A phenylalanine on one of the target's helices lay in the middle of this site, with a strand surface on one side and a proline-containing loop on the other. The target was a bacterial BrnT family toxin, and the binder a three-helix minibinder of 77 residues. Every structure and binding outcome here was computed rather than measured.

Target sequence: MSVPTTPEFEWDATKARENLKKHGVAFEEALTVFADPLARIFDDPDHSENEQRELIVGHSAQQRLLVVSFTERQPRTRIISAREATTLERRDYEENGPKTTA

Starting binder: MDRRIRLMKKAFRYLIEEAGIGDPDELLEEFERIIEEEILKLRRLAALKKNRREIERLERKVSREMKRLLQEVLRRR

Predicted structure:
């Protein structure tokens, strides 16, 4: 299999640095949530424009439950922000999903 | 193709590329097996709401296997 030369994930480097400072989550870690087979995708109703923003919620490779905001801009997936789930969000995730998600 | 599966494949390929793994075929083959044999089965079972204990067992198995693959990719960086 040839190695792709065009990245399938993208983000604004300034936003990534700001997100790490503010939330303690690197976008490289946020990307690993997409590899979680138990992750769930939701619409993001709080965007200010008619941009198709979505949330993916799942565990990172570092085993943190993250909420990652992203959009699909063919053929790339753009990571917009990432943070740890709040206590309420974690409880909702555990109660409304598979019992084995941790 | 299921959108979650497409995104999951995309993320795994990206992580392999970033790690610079010289011989990724074994990892890719195991990833594809988990997708084709286990994740698709899990999704069918979940959609039918049958056998909750089997669903939970398979979820734990898939999560452990995927974690192992991901950690192996990150270890080889």
């Amino acid at each position: 299999m040839s190695v792709p030369t065009t990245p399938e994930f993208e983000w604004d480097a300034t936003k990534a640095r700001e997100n790490l400072k503010k939330h303690g989550v690197a976008f490289e870690e946020a990307l690993t949530v997409f590899a979680d087979p138990l992750a769930r995708i939701f619409d993001d109703p709080d965007h200010s424009e008619n941009e198709q923003r979505e949330l993916i919620v799942g565990h990172s490779a570092q085993q943190r439950l993250l909420v990652v905001s992203f959009t699909e801009r063919q053929p790339r997936t753009r990571i917009i922000s990432a943070r740890e789930a709040t206590t309420l969000e974690r409880r909702d995730y555990e109660e409304n999903g598979p019992k084995t998600t941790a | 193709m299921d959108r979650r599966i497409r995104l999951m494949k995309k993320a795994f390929r990206y992580l392999i590329e970033e790690a610079g793994i010289g011989d990724p075929d074994e990892l890719l083959e195991e990833f594809e097996r988990i997708i084709e044999e286990e994740i698709l089965k899990l999704r069918r079972l979940a959609a039918l709401k049958k056998n909750r204990r089997e669903i939970e067992r398979l979820e734990r198995k898939v999560s452990r296997e995927m974690k192992r693959l991901l950690q192996e990719v990150l270890r080889r960086r």

The binder's first helix lay across the target's Phe34, Phe9 and Leu31, while its third met Pro37, Leu38 and Ala61. Each candidate was built from the running best and compared with it. Replaced residues are always the binder's, and the partners they touch are the target's.

The first candidate was E17R, at a first-helix glutamate that only grazed Thr5. Its interface was predicted to bind worse. Arg17 lay against Pro7 and formed a salt bridge with Glu8, but the binder's Leu15 lost Leu31 and Thr32, and its Gln71 lost a hydrogen bond to Ala61. Those losses may have outweighed the new charge pair.

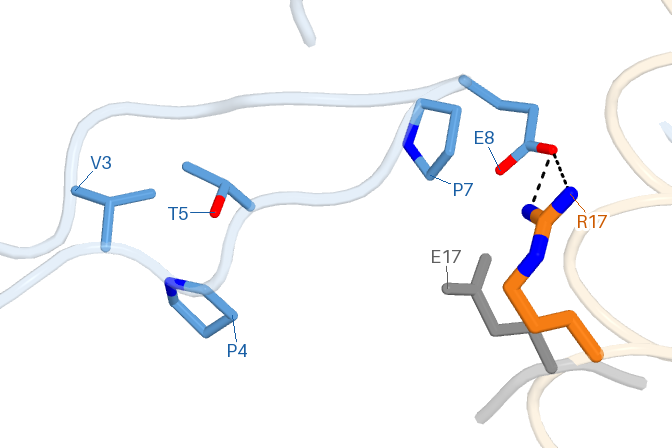
E17R near target Pro7 and Glu8, with the old side chain gray, the new one orange and target residues blue. Dashes in these pictures mark polar contacts in a single prediction; the text follows the consensus of the predictions, so the two can differ.

Next came K10H, E17Y, M66A and L70W. Lys10 had lain along Glu8 and Phe9, paired with Glu72, and hydrogen-bonded to Thr77 and the Pro75 backbone. Glu17 had brushed Thr5, Met66 had touched Pro37, and Leu70 had met Ala61. According to the model, the set likely diminished binding greatly, leaving no reliable placement. Histidine lacks lysine's reach and dependable charge, which was one possible cause.

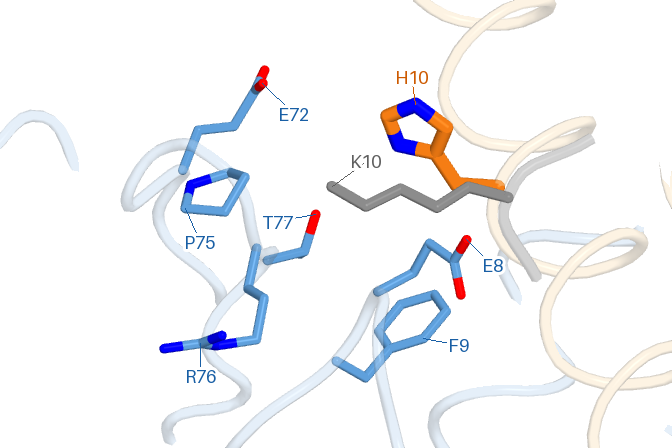
K10H beside target Glu8, Phe9, Glu72 and Thr77.

R6K, K10W and L42Y changed that same lysine, an arginine without a steady partner, and a leucine just within reach of Leu38. The binder's predicted hold was far weaker, and its position uncertain. A bulky indole probably could not reproduce lysine's polar links, though it was not tested alone.

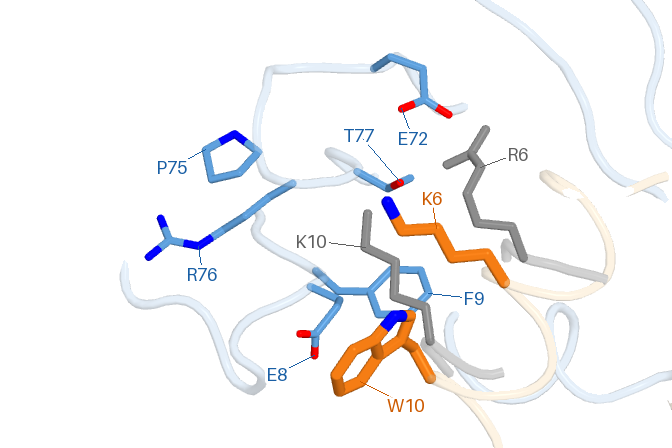
K10W and R6K with target Glu8, Glu72 and Pro75.

R3A, R4Y and L15I all fell in the first helix. Arg3 had formed salt bridges with Glu54 and Glu72, Arg4 had touched Ile41 and bonded to the Ala39 backbone, and Leu15 had covered Leu31 and Thr32. This variant was modelled to bind far worse, with no trustworthy complex. Alanine cannot make salt bridges, so losing Arg3 plausibly contributed.

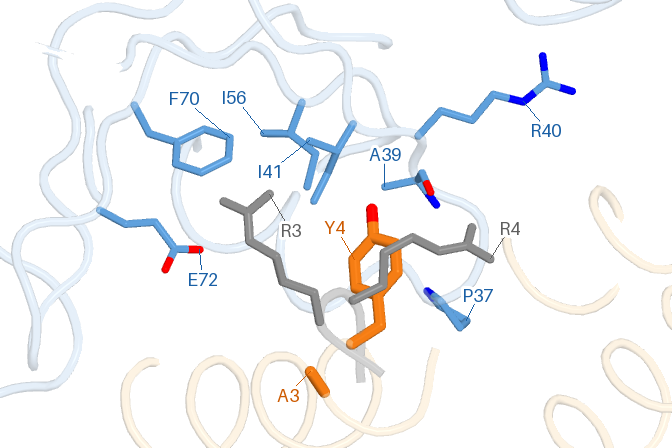
R4Y and R3A near target Ala39, Ile41 and Glu72.

Another candidate combined R6E, Y14H, E17R and L28Y. Tyr14 had rested on Phe9 and Leu31 and Glu17 had skimmed Thr5, while Arg6 and Leu28 had no regular partners. The model suggested diminished binding. His14 kept both of the tyrosine's partners, Arg17 paired with Glu8, and the other two stayed clear of the target, so the contacts did not explain the decline.

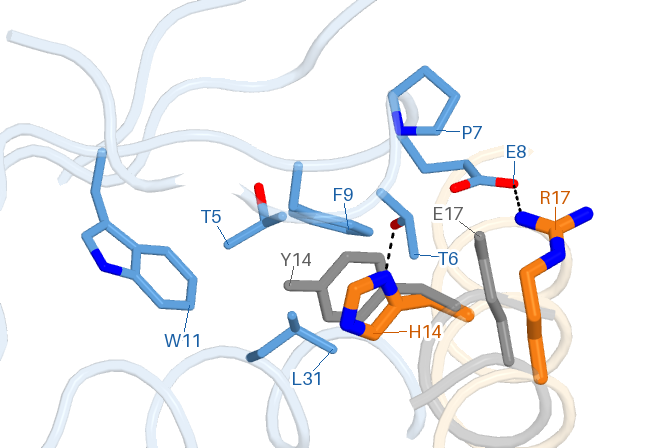
Y14H and E17R beside target Glu8, Phe9 and Leu31.

R4M, E56L, R60P and L74V altered the arginine at Ala39 and Ile41, two third-helix residues without lasting contacts, and a leucine at the fringe of Ala61. The computed hold was much weaker, and the binder found no convincing position. Proline interrupts helical hydrogen bonding, so R60P may have damaged the binder's own fold.

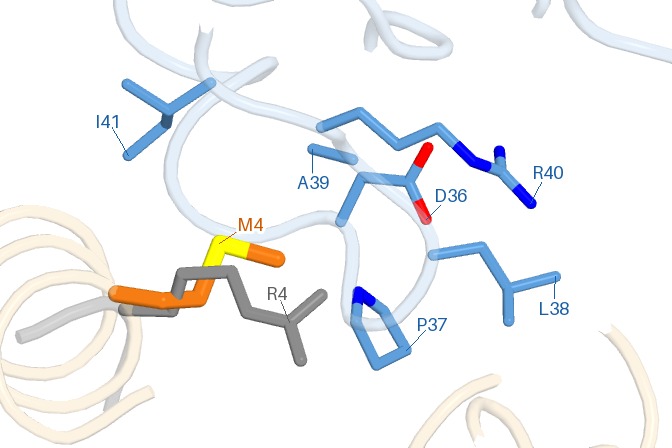
R4M near target Pro37, Ala39 and Ile41.

Then came L7N, A11W, L28Y and E59M. Leu7 had touched Phe34, Ala11 had nestled among Phe9, Phe34 and Ala35, and Glu59 had met Leu38; Leu28 had no steady contact. The interface was predicted to bind far worse, and its geometry was unresolved. Tryptophan may have overfilled the alanine's space, and asparagine would be a poor partner for an aromatic ring.

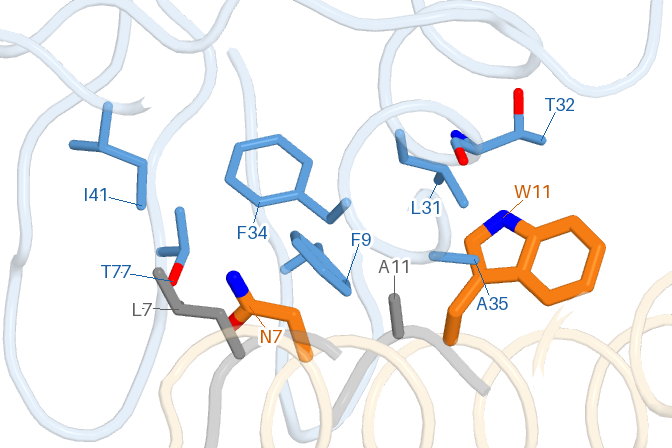
A11W and L7N with target Phe9, Phe34 and Ala35.

L15M alone changed the leucine over Leu31 and Thr32. By the model's account, it likely diminished binding sharply. Met15 kept Thr32 but lost Leu31. The binder's Arg13 gained a salt bridge with Glu8, while its Val62 left Pro37 and its Gln71 lost the bond to Ala61. A branched side chain may have seated the helix on Leu31 better than flexible methionine did.

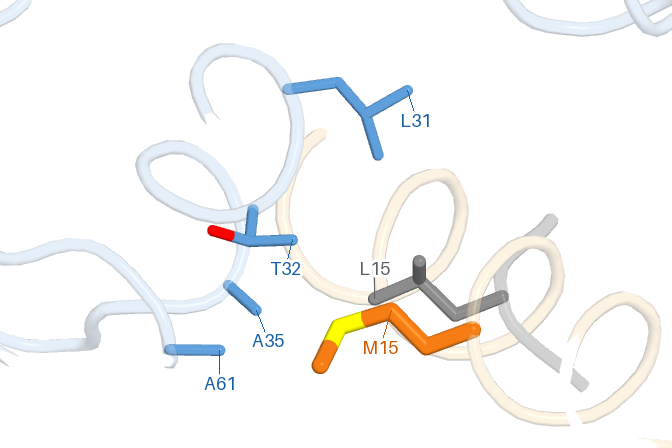
L15M beside target Leu31 and Thr32.

L7F, R13T and Y14H changed the leucine on Phe34, an arginine with no consistent partner, and the tyrosine on Phe9 and Leu31. The binder's predicted hold was stronger, and this became the running best. Phe7 reached Phe34, Ile41, Phe70, Glu72 and Thr77. Thr13 touched Glu8, and His14 added Glu8 and a hydrogen bond to the Phe9 backbone. The binder's Met8 also gained a backbone-to-backbone bond with Phe34, and its Leu70 settled on Ala35. Filling a largely hydrophobic pocket with a ring seemed a likely benefit, but the three replacements shared the credit.

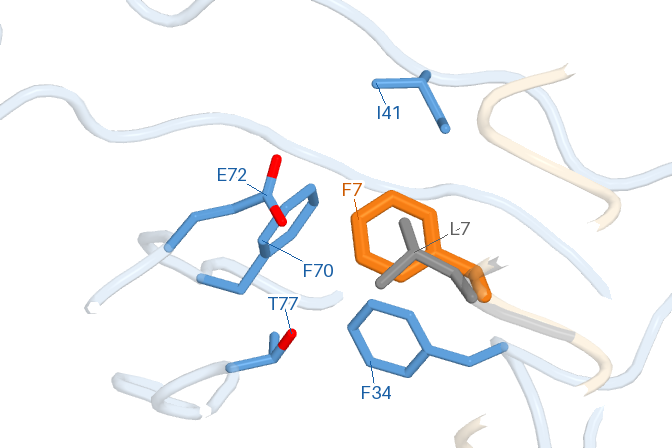
L7F among target Phe34, Ile41, Phe70, Glu72 and Thr77.

K10I, H14R, S63Y and L70Y followed. Lys10 still hydrogen-bonded to Pro75 and Thr77, His14 bonded to Phe9, Ser63 grazed Leu38, and Leu70 touched Ala35. This variant was computed to bind far worse and could not be placed with confidence. Isoleucine's side chain offers no hydrogen bonds, and the larger residues may also have crowded the interface.

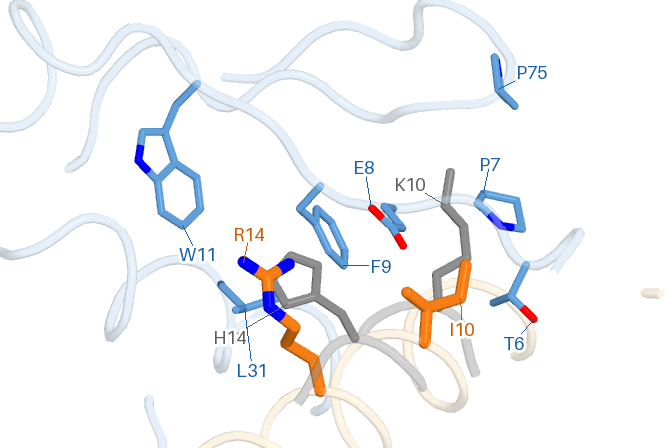
H14R and K10I near target Glu8, Phe9, Leu31 and Pro75.

R4A, F7E and I39V replaced the arginine at Ala39 and Ile41, the ring in the Phe34 pocket, and an isoleucine on Pro37. The model indicated greatly diminished binding, with no dependable arrangement. Glutamate would put a negative charge among hydrophobic residues and beside the target's Glu72, making F7E a reasonable suspect.

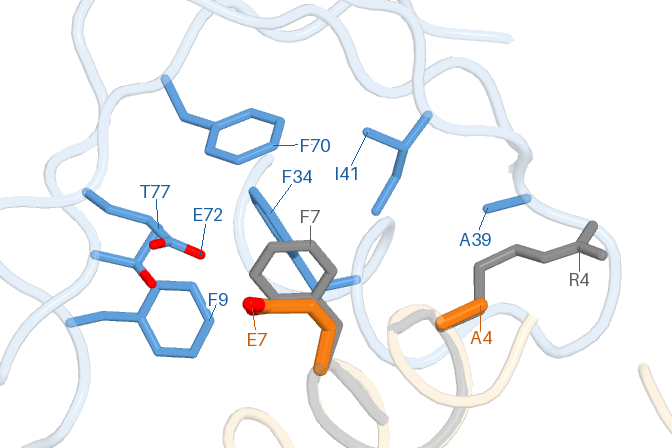
F7E and R4A with target Phe34, Ile41, Phe70 and Glu72.

In M8E, K10R and K67D, the old methionine had covered Ala35 and Pro37, Lys10 had bonded to Pro75 and Thr77, and Lys67 had touched Gln63. The expected hold was far weaker, and the docking uncertain. Arginine preserved the charge at position 10 but not the shape, while Glu8 on the binder brought charge to a nonpolar patch. Either could have mattered.

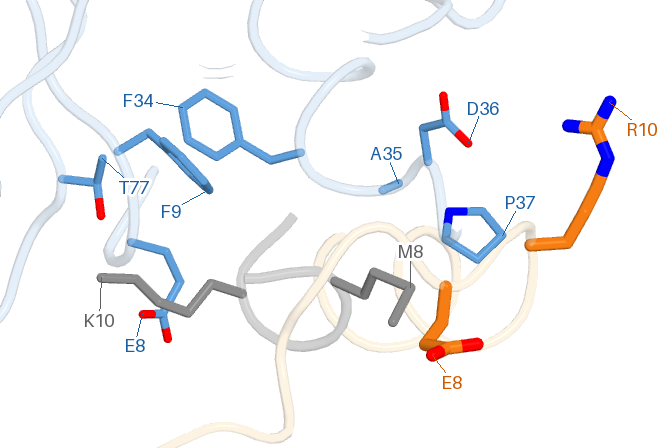
K10R and M8E, laid onto the earlier design's pose, near target Phe9, Ala35, Pro37 and Thr77.

E18W, E59L, L70A and Q71M were tried together. Glu18 had lacked a regular partner, Glu59 had touched Leu38, Leu70 had covered Ala35, and Gln71 had only skirted Ala61. The interface was predicted to bind far worse. Trp18 met Glu28, Leu59 kept Leu38 and Met71 reached Ala61, but Ala70 no longer covered Ala35, and the binder's Ile39 left Pro37. The added surface contacts apparently could not replace that packing.

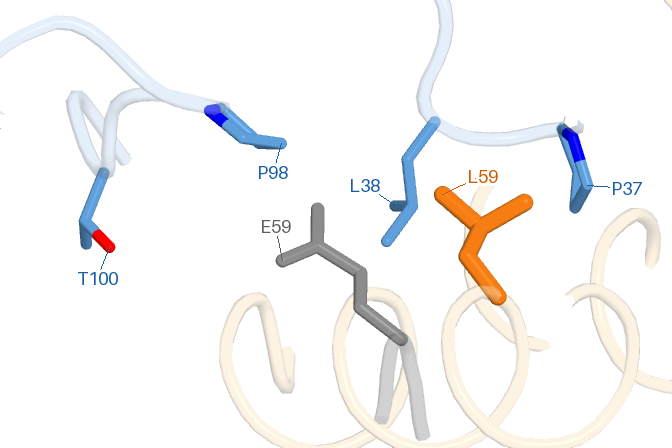
E59L beside target Pro37 and Leu38.

E17R was then tried on the running best, where Glu17 had no steady contact. From what the model said, it likely enhanced binding, and it was carried forward. Arg17 lay along Val3, Pro4, Thr6 and Pro7 in the target's N-terminal tail. The binder's Ile16 and Pro24 picked up Val3, and its Thr13 moved from Glu8 to Pro4. In both earlier, less favored uses, this arginine had paired with Glu8. Here its long side chain seemed to gather the tail instead, perhaps enabled by the replacements adopted in between.

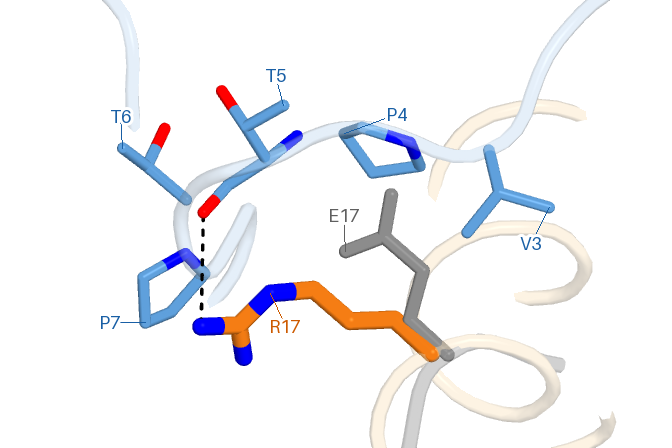
E17R alongside target Val3, Pro4, Thr6 and Pro7.

R4L, L28H, E32D and S63A came next. Arg4 had contacted Ala39 and Ile41, Leu28 and Glu32 now held the target's Met1, and Ser63 had grazed the Pro37 loop. The modelled hold was weaker. Leu4 found Pro37 and Ala63 met Leu38, but His28 and Asp32 both let go of Met1. The binder's Ile16 lost Val3, and its Arg17 gave up Thr6 and paired with Glu8. A loosened tail was a plausible explanation.

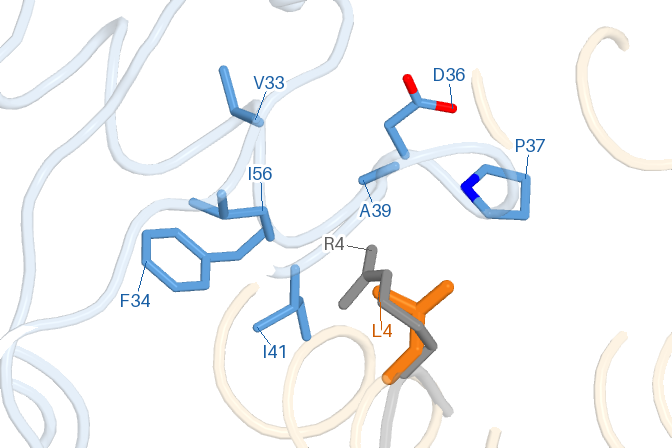
R4L near target Pro37, Ala39 and Ile41.

F7R alone replaced the ring among Phe34, Ile41 and Phe70. This variant was predicted to bind far worse. Arg7 still touched all three and formed salt bridges with Glu54 and Glu72, but the binder's Arg3 lost Glu72 and its Met8 lost the backbone bond to Phe34. The pocket seemed to prefer an uncharged ring, with the acids left to Arg3.

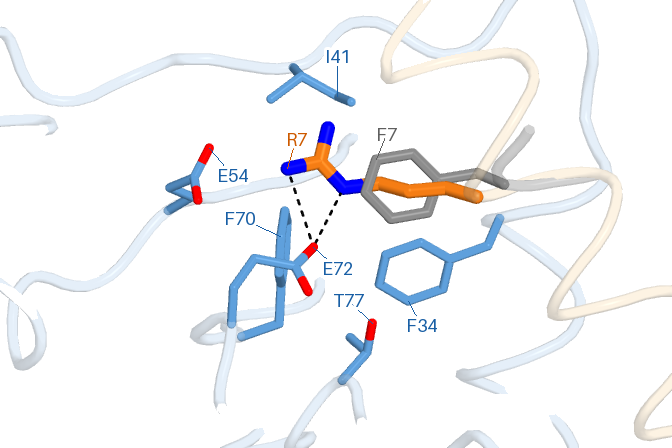
F7R among target Phe34, Ile41, Glu54, Phe70 and Glu72.

Another candidate carried R4L, L15I, I39L and K67R. Arg4 had touched Ile41 and bonded to Ala39, Leu15 had rested on Leu31, Ile39 on Pro37, and Lys67 on Gln63. The model suggested enhanced binding, making this the running best. Leu4 traded the hydrogen bond and Ile41 for nonpolar packing on Pro37 and Ala39, while the other three kept their partners. R4L and L15I had each appeared in poorer candidates, so their value probably depended on the accompanying changes, and neither was isolated.

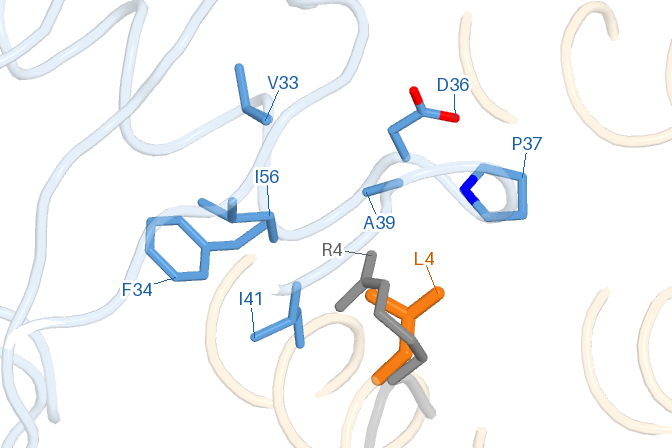
R4L beside target Pro37, Ala39 and Ile41.

I16V shortened the isoleucine against the tail's Val3. The binder's predicted hold was essentially unchanged, so the running best stayed. Val16 barely reached Val3, while the binder's Thr13 picked up Met1, suggesting some tolerance at this edge.

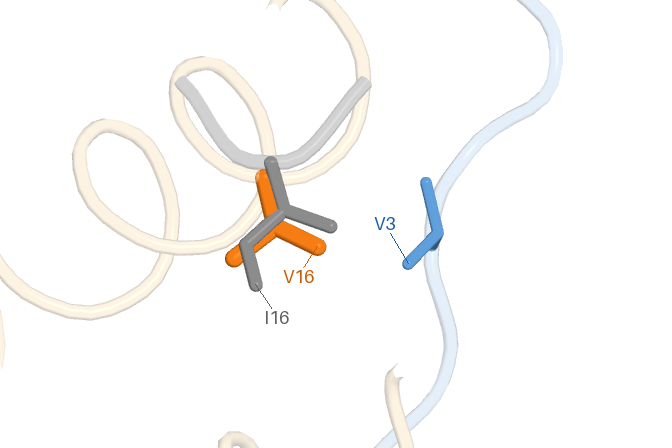
I16V beside target Val3.

The best design overall carried R4L, L7F, R13T, Y14H, L15I, E17R, I39L and K67R. It was predicted to bind far better than the start, with a confidently modelled interface.

Final binder: MDRLIRFMKKAFTHIIREAGIGDPDELLEEFERIIEEELLKLRRLAALKKNRREIERLERKVSREMRRLLQEVLRRR

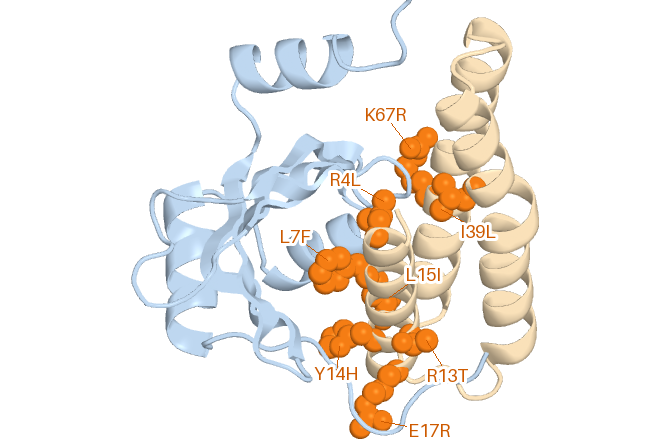
The final complex, with the target pale blue, the binder pale orange and side chains that differ from the start as orange spheres.

For this target, the predictions favored an aromatic ring at binder position 7, in the pocket of Phe34, Ile41 and Phe70, with a small Ala11 nearby and a branched hydrophobe at 15 on Leu31. They favored nonpolar residues at 4, 8, 39, 62 and 66 around the target's Pro37, and leucine at 70 on Ala35. At the polar rim, the best design kept Arg3 against Glu54 and Glu72, and Lys10 against Thr77. Every candidate that changed either fared badly, though always alongside other replacements. The target's tail was best held by the binder's Arg17, Leu28 and Glu32, with the arginine helping only once Phe7, Thr13 and His14 were present.

The clearest things to avoid were arginine at 7 and methionine at 15. Grouped replacements also argued against other polar residues at 7, bulk at 11 and proline within a helix. Extra salt bridges were not favored when they came at the expense of existing contacts.